Engineer: The target is a RidA family protein from Chloroflexota: MAITLINPPALARPSGFSHGILVTGGRLLFLSGQTASNAEGRIVAPGDLVAQYEQVLRNLQAVVESAGGTMQDIVKMTIFVSNRDDYHAHLKQLGKVHRSFFGIYYPATALFEISRFFQDEALIEIEGLAVIGSDE

The starting binder is a nanobody, numbered sequentially along its chain: EVKLVESGGGLVQPGGSLRLSCAASGSITSKHILGWYRQTPGKQRDLVADINVYRMTYYGDSVKGRFTISRDNTKNTVYLQMNSLKPEDTAVYYCYGFRNPDVQYWGQGTQVTVSS

Predicted starting complex, target first:
Amino acid sequence: MAITLINPPALARPSGFSHGILVTGGRLLFLSGQTASNAEGRIVAPGDLVAQYEQVLRNLQAVVESAGGTMQDIVKMTIFVSNRDDYHAHLKQLGKVHRSFFGIYYPATALFEISRFFQDEALIEIEGLAVIGSDE
Amino acid sequence: EVKLVESGGGLVQPGGSLRLSCAASGSITSKHILGWYRQTPGKQRDLVADINVYRMTYYGDSVKGRFTISRDNTKNTVYLQMNSLKPEDTAVYYCYGFRNPDVQYWGQGTQVTVSS
Repeated sequence: MAITLINPPALARPSGFSHGILVTGGRLLFLSGQTASNAEGRIVAPGDLVAQYEQVLRNLQAVVESAGGTMQDIVKMTIFVSNRDDYHAHLKQLGKVHRSFFGIYYPATALFEISRFFQDEALIEIEGLAVIGSDE
Repeated sequence: EVKLVESGGGLVQPGGSLRLSCAASGSITSKHILGWYRQTPGKQRDLVADINVYRMTYYGDSVKGRFTISRDNTKNTVYLQMNSLKPEDTAVYYCYGFRNPDVQYWGQGTQVTVSS
């Protein structure tokens, strides 16, 4: 399995994402949207976007690792937030959390503010796509 | 019983080059992010460079353009080629690895000294 970042010089230099990720080989893992739900289904850390982001990434990690992958195998994410300005205000802290799971790697990513989540206390939800190598 | 063993440190004149190596063993695999931190006395460890399983790389601002990180997954080894060395690059360099935030592995460190 091979992954190539596609960042054409004709486009603005990406920050916090990759313009494209080309994958050769591997097995597709479709990742359902994750909120900051714990094992009992409750949203942890109400009102705390950074803590919820960490829990969302831990939930995605659990799914990916159950399929034999790592967080670096996530190639696409769509991030939904309740408040884009809150996200912007915490970019530094969110970036530190991101780095603890992904290192410097950023999946191909889109981010949108939405009106409401299924659960009222959710501040962020992330869905995605991973590609898992066959031999590990 | 995970081990990260650094080698290649030493004394070098300003403008010189060194190549650090870090051999990984135990449960560290090709799926780990591997990299280098450095530390001067009395300061926190600074991230120098890291490299993931797909050979995507990061460099700290102070070393960008001068240092090159690479990995050989068949030997489970990460390398740091350090060119155009400056006195401020003097530090203990630590190999490190992780694949999730709960478990990080560190080497014992190797001294790099840049001095006339």

Where do they meet?

Analyst: All structures and binding effects here are computed estimates, untested by experiment. The site spans the target's strand residues I3 and L5, helical residues including R58, E65, Q72, D73 and R99 to F102, and loop residues including T70 and G103 to Y105. The binder's CDR1 lies by T70 and Q72, CDR2 reaches the strand and I104, and CDR3 meets R58, S100 and F101.

Engineer: What does D50N/T57D/P101L do to the binder?

Analyst: It scores far below the start, with no reliable pose. In CDR2, D50N removes the charge paired with target R99, while T57 only grazes target I104. In CDR3, leucine replaces a proline resting on target S100 and F101. The mutations' effects cannot be separated.

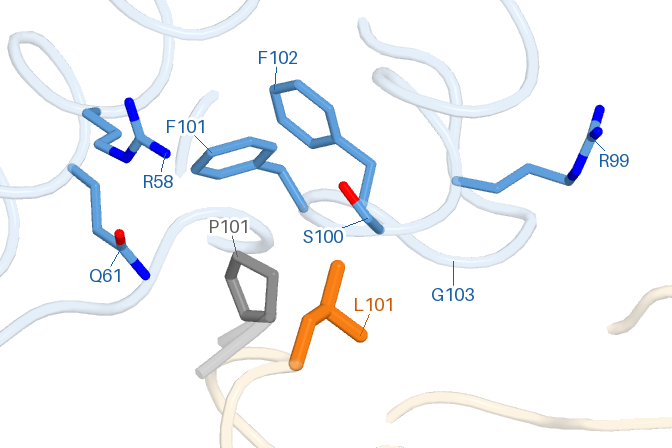
P101L near target R58, S100 and F101, with the old side chain gray, the new one orange and target residues blue. Here and below, any dashes link polar atoms that lie close in one sampled model; only those that persist from model to model count as bonds in the text.

Engineer: And H32F/I33Q/M56Q?

Analyst: This variant scores above the start and becomes the running best. Position 33 in CDR1 leaves target Q72 to lie against G103 and I104, hydrogen bonding to the I104 backbone, which plausibly anchors the loop. In CDR2, Q56 keeps target L5 but releases I3 and Y105. Binder Y54 picks up Y105 and swaps its D73 hydrogen bond for one to the Q72 backbone. Neither residue at 32 makes steady contact, and no mutation earns individual credit.

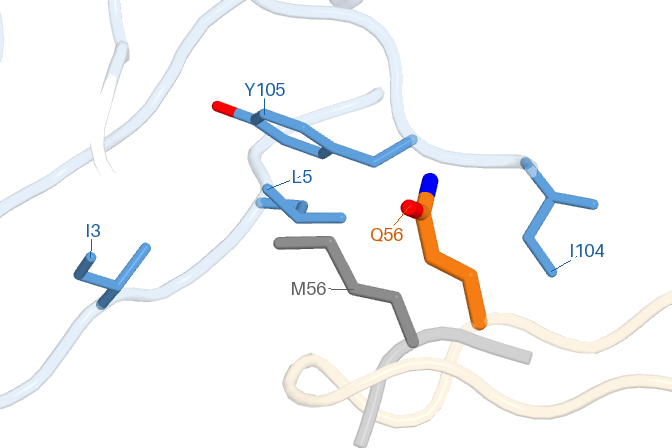
M56Q beside target I3, L5, I104 and Y105.

Engineer: What about P101F alone?

Analyst: It is expected to hurt badly, and the docking becomes uncertain. Proline is compact and restrains the backbone, so a large aromatic ring may crowd target S100 and F101 or loosen CDR3.

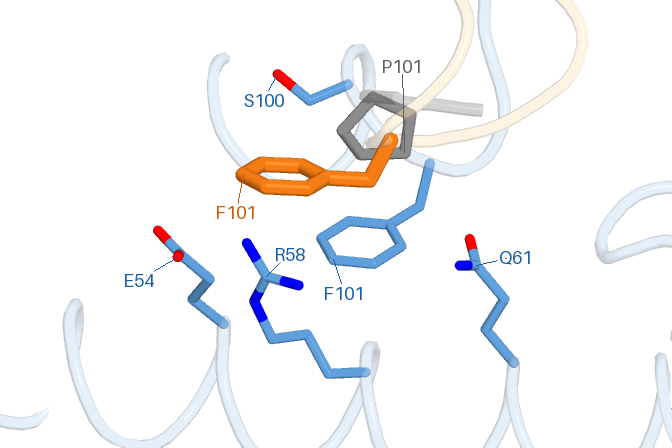
P101F near target R58, S100 and F101.

Engineer: How does the neighboring D102W fare?

Analyst: Far below the running best, without a dependable pose. The binder's aspartate forms a salt bridge with target R58. Tryptophan removes the charge and adds bulk, and either could be responsible.

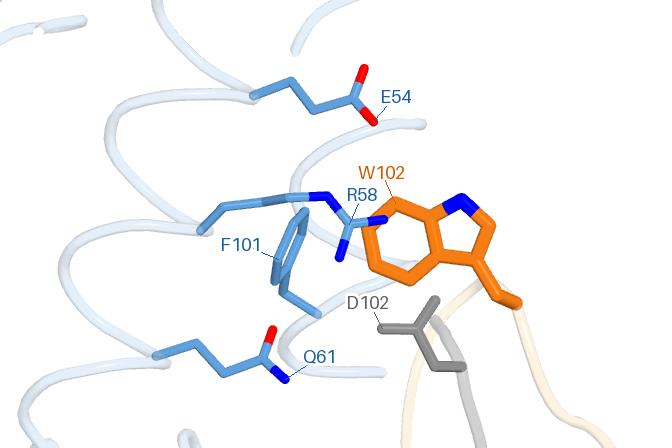
D102W laid onto the earlier design's pose, near target E54, R58 and Q61.

Engineer: And T57Y/P101I?

Analyst: The pair scores below the running best. Y57 merely brushes target I104, as threonine does. Binder I101 retains target S100 and F101, adding R58 and a backbone-to-backbone hydrogen bond with S100, while binder F98 gains target S100 through F102. These added contacts do not explain the decline.

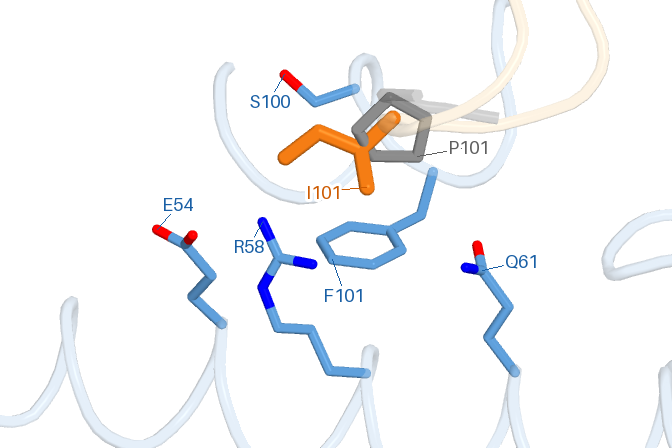
P101I beside target R58, S100 and F101.

Engineer: What happens with Q33Y?

Analyst: It is expected to hurt substantially, leaving no trustworthy pose. Glutamine's slender side chain fits against target G103 and I104 and offers an amide for backbone hydrogen bonding. Tyrosine's rigid ring probably cannot reproduce that geometry.

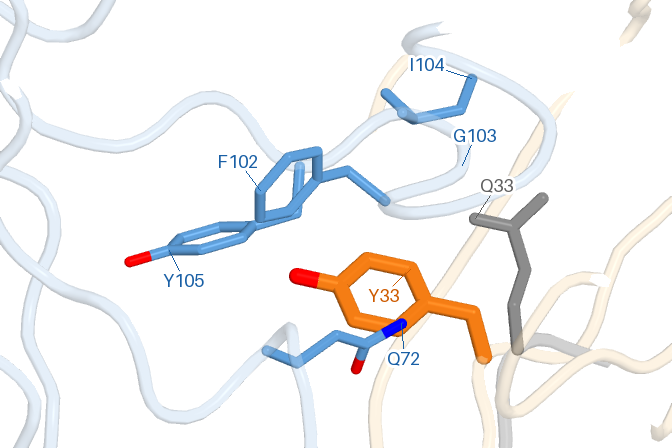
Q33Y near target G103, I104 and Y105.

Engineer: And combined as Q33Y/T57I?

Analyst: That also scores far below the running best, with its placement unresolved. A greasier residue at 57, on the fringe of target I104, does not offset replacing the glutamine.

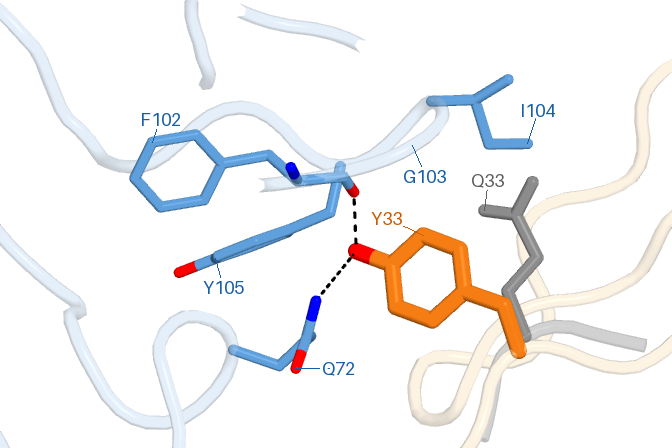
Q33Y from this pair, near target F102, G103 and I104.

Engineer: What about Y54R/F98L/N100D?

Analyst: The variant falls far below the running best and has no convincing pose. Binder Y54 covers target I3, L5, Q72 and Y105, a largely nonpolar patch that may suit arginine poorly. In CDR3, F98L removes the ring over target G103, and N100D puts a negative charge where asparagine hydrogen bonds to target E65. Repulsion is plausible, but not isolated.

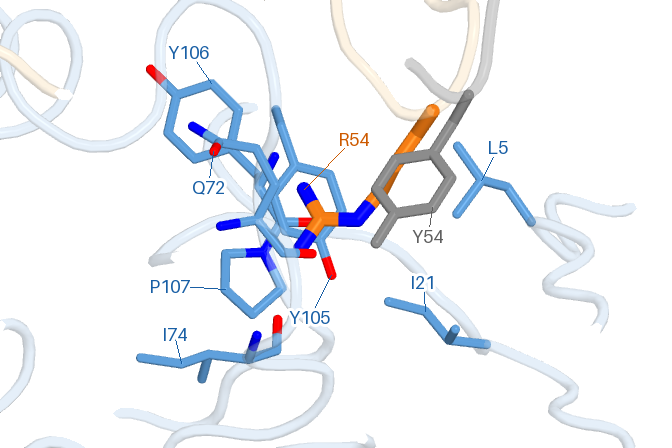
Y54R laid onto the earlier design's pose, near target L5, Q72 and Y105.

Engineer: How about Q33Y/D50W/P101I?

Analyst: These are expected to hurt greatly, and no pose is reliable. Binder Q33 and D50 both touch target I104, so two aromatics might overcrowd it, while position 101 changes against target S100 and F101. Q33Y already causes a large drop alone, so little can be inferred about the others.

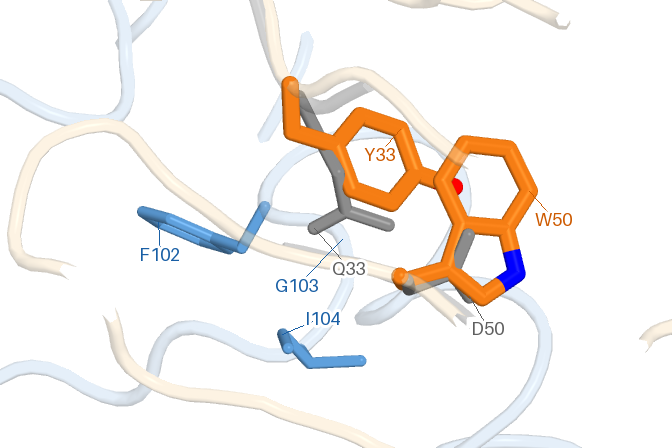
Q33Y and D50W laid onto the earlier design's pose, near target F102, G103 and I104.

Engineer: And K31R/Q33I in CDR1?

Analyst: It scores below the running best. R31 trades lysine's contacts with the target's G68 backbone and T70 for a salt bridge to D73, and binder R99 gains one to E65. But I33 returns to target Q72, surrendering the I104 backbone bond, while binder N52 loses I104 and F98 loses G103. The looser hold on that loop may outweigh the new charge pairs.

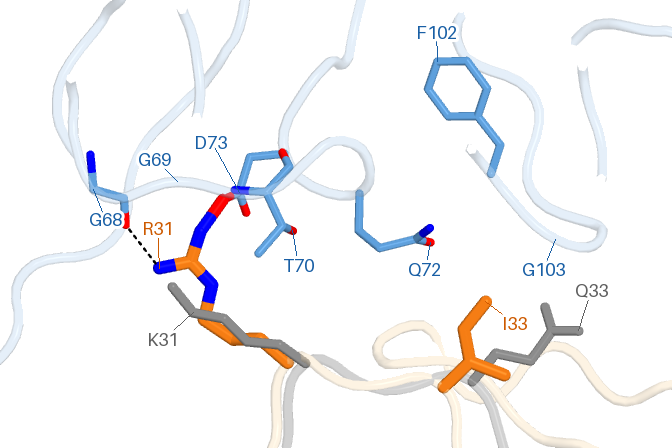
K31R and Q33I near target T70, Q72, D73 and G103.

Engineer: What does N100H do?

Analyst: It is expected to hurt severely, with no well-defined pose. The binder's asparagine rests on target Q61 and hydrogen bonds to E65. Histidine can donate hydrogen bonds too, so the issue may be its size or geometry.

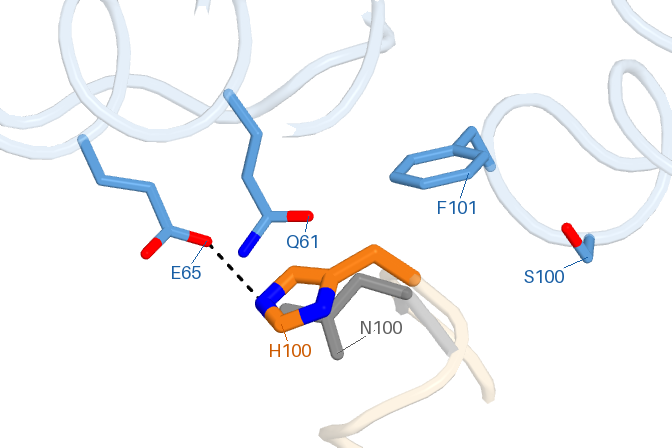
N100H near target Q61 and E65.

Engineer: And Y54L/F98L/P101T?

Analyst: Far below the running best, with uncertain docking. Leucine stays hydrophobic but lacks the flat rings that meet target I3, L5 and Y105 from position 54 and G103 from 98. Threonine removes proline's restraint beside target S100. Any of these could contribute.

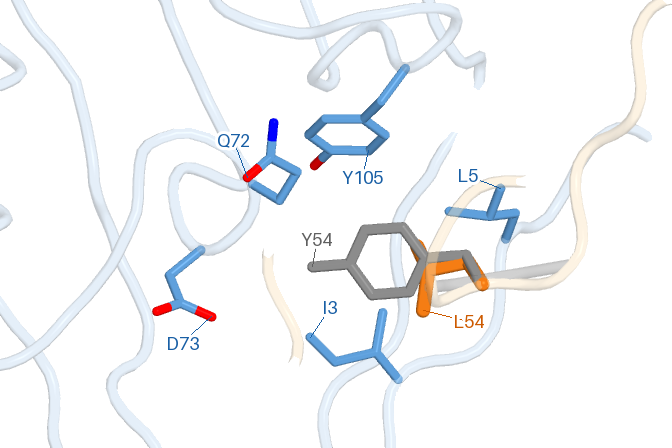
Y54L laid onto the earlier design's pose, near target I3, L5, Q72 and Y105.

Engineer: What about Q33R/R99T?

Analyst: It scores far lower than the running best and yields no credible pose. Arginine at 33 may be too long for glutamine's place at the target's I104 backbone. Threonine shortens the CDR3 side chain lying on target T70. Neither effect is isolated.

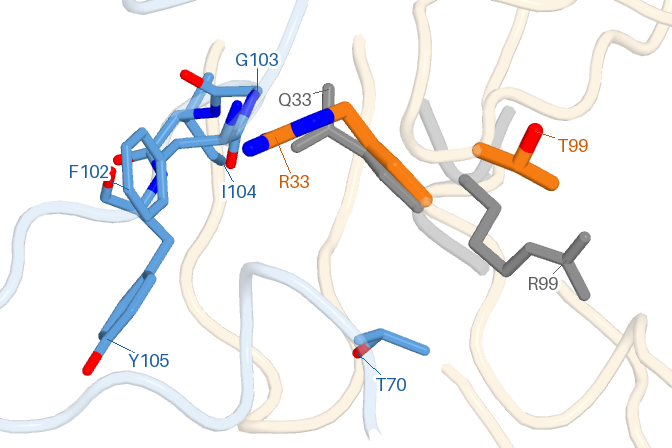
Q33R and R99T laid onto the earlier design's pose, near target T70, G103 and I104.

Engineer: And Y54A by itself?

Analyst: It is expected to hurt heavily, leaving the pose in doubt. Alanine can neither span target I3, L5 and Y105 nor offer a side-chain hydrogen bond to the Q72 backbone. That suggests tyrosine is an anchor, though it does not distinguish the ring's contribution from the hydroxyl's.

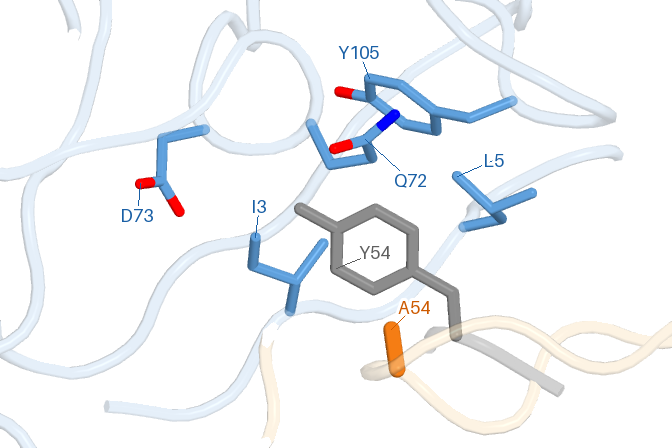
Y54A near target I3, L5, Q72 and Y105.

Engineer: How does F98L/P101L fare?

Analyst: It lands far below the running best, again without a secure pose. Both binder residues meet the target's S100 to G103 stretch. Leucine preserves their nonpolar character, so shape or loop stiffness probably matters here.

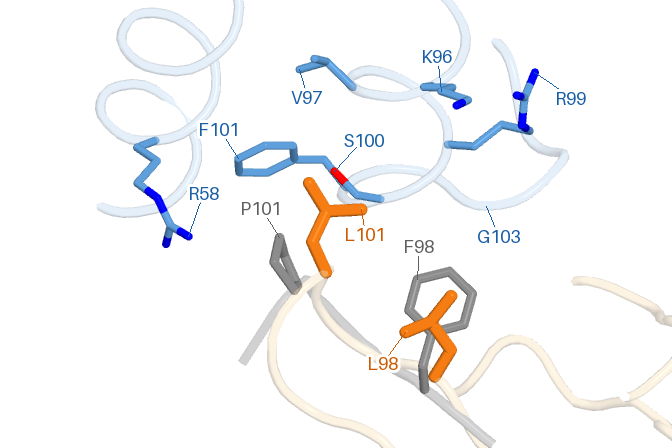
P101L and F98L laid onto the earlier design's pose, near target S100, F101 and G103.

Engineer: And Y58D/R99L?

Analyst: It scores above the running best and takes its place. In CDR2, D58 keeps tyrosine's contact with target I104 and adds a salt bridge to target R99. Binder L99 still rests on T70, and its backbone now hydrogen bonds to Q72. Binder K31 pairs with target D73 and F98 spreads onto S100 and F101, though Y54 stops packing against Q72. Better charge matching and CDR3 seating may both contribute.

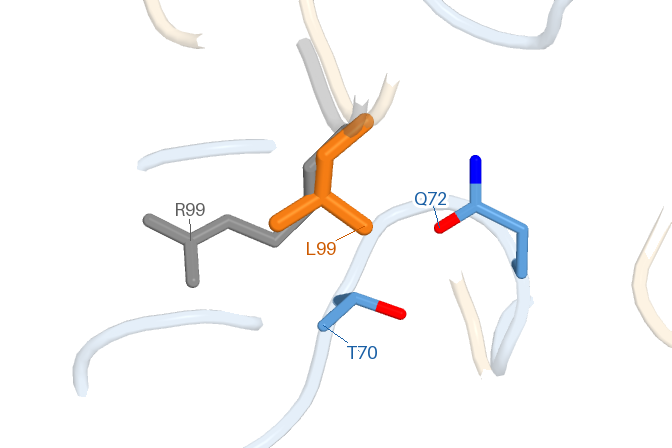
R99L beside target T70 and Q72.

Engineer: What does V53R do in CDR2?

Analyst: It is expected to help, and becomes the running best. Valine only leans on target Q72, whereas arginine hydrogen bonds to T70 and forms a salt bridge with D73. Binder K31 loses both those partners and N100 loses Q61, while D50 gains target I104. Arginine's reach and multiple donors seem to serve this polar patch better than K31 does.

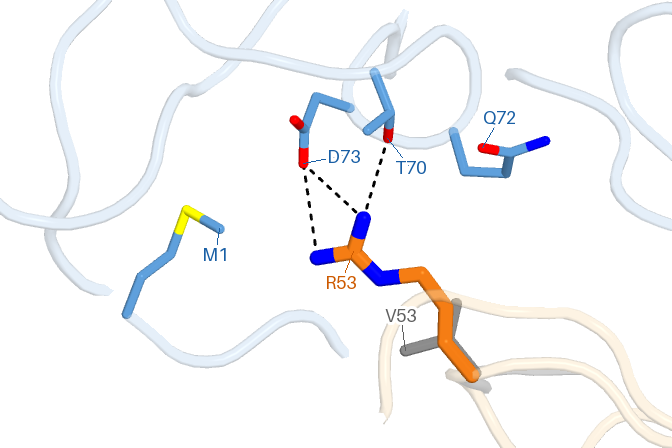
V53R near target T70, Q72 and D73.

Engineer: Which design is best overall?

Analyst: The one carrying H32F/I33Q/V53R/M56Q/Y58D/R99L, which scores far above the start and has a confidently predicted interface: EVKLVESGGGLVQPGGSLRLSCAASGSITSKFQLGWYRQTPGKQRDLVADINRYRQTDYGDSVKGRFTISRDNTKNTVYLQMNSLKPEDTAVYYCYGFLNPDVQYWGQGTQVTVSS

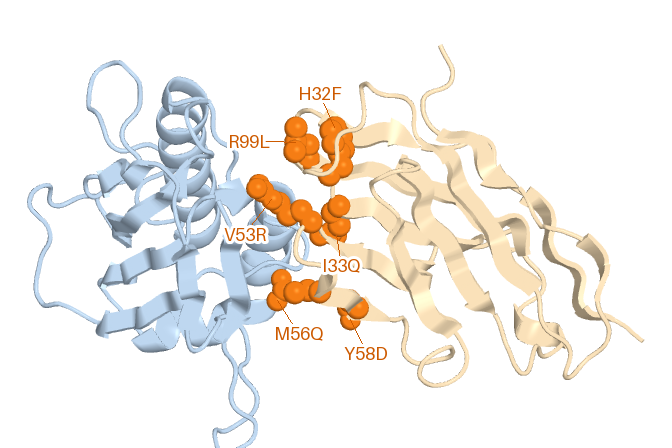
The whole final complex, target pale blue and binder pale orange, with side chains that differ from the start as orange spheres.

Engineer: What does this target want from a binder?

Analyst: The predictions favor glutamine at binder position 33 against the target's G103 and I104 backbone, with D50, N52 and D58 also surrounding I104. The D58 salt bridge is absent from the final model, so its importance is uncertain. They favor tyrosine at 54 over target I3 and Y105, bonded to the Q72 backbone, and arginine at 53 for target T70 and D73.

In CDR3, they favor compact proline at 101 against target S100 and F101, asparagine at 100 for target E65, and aspartate at 102 for target R58. F98 covers target S100 through G103, though it is never changed alone. Avoid bulky rings at 33 and 100 to 102, avoid trimming Y54, and do not assume that extra contacts mean stronger predicted binding.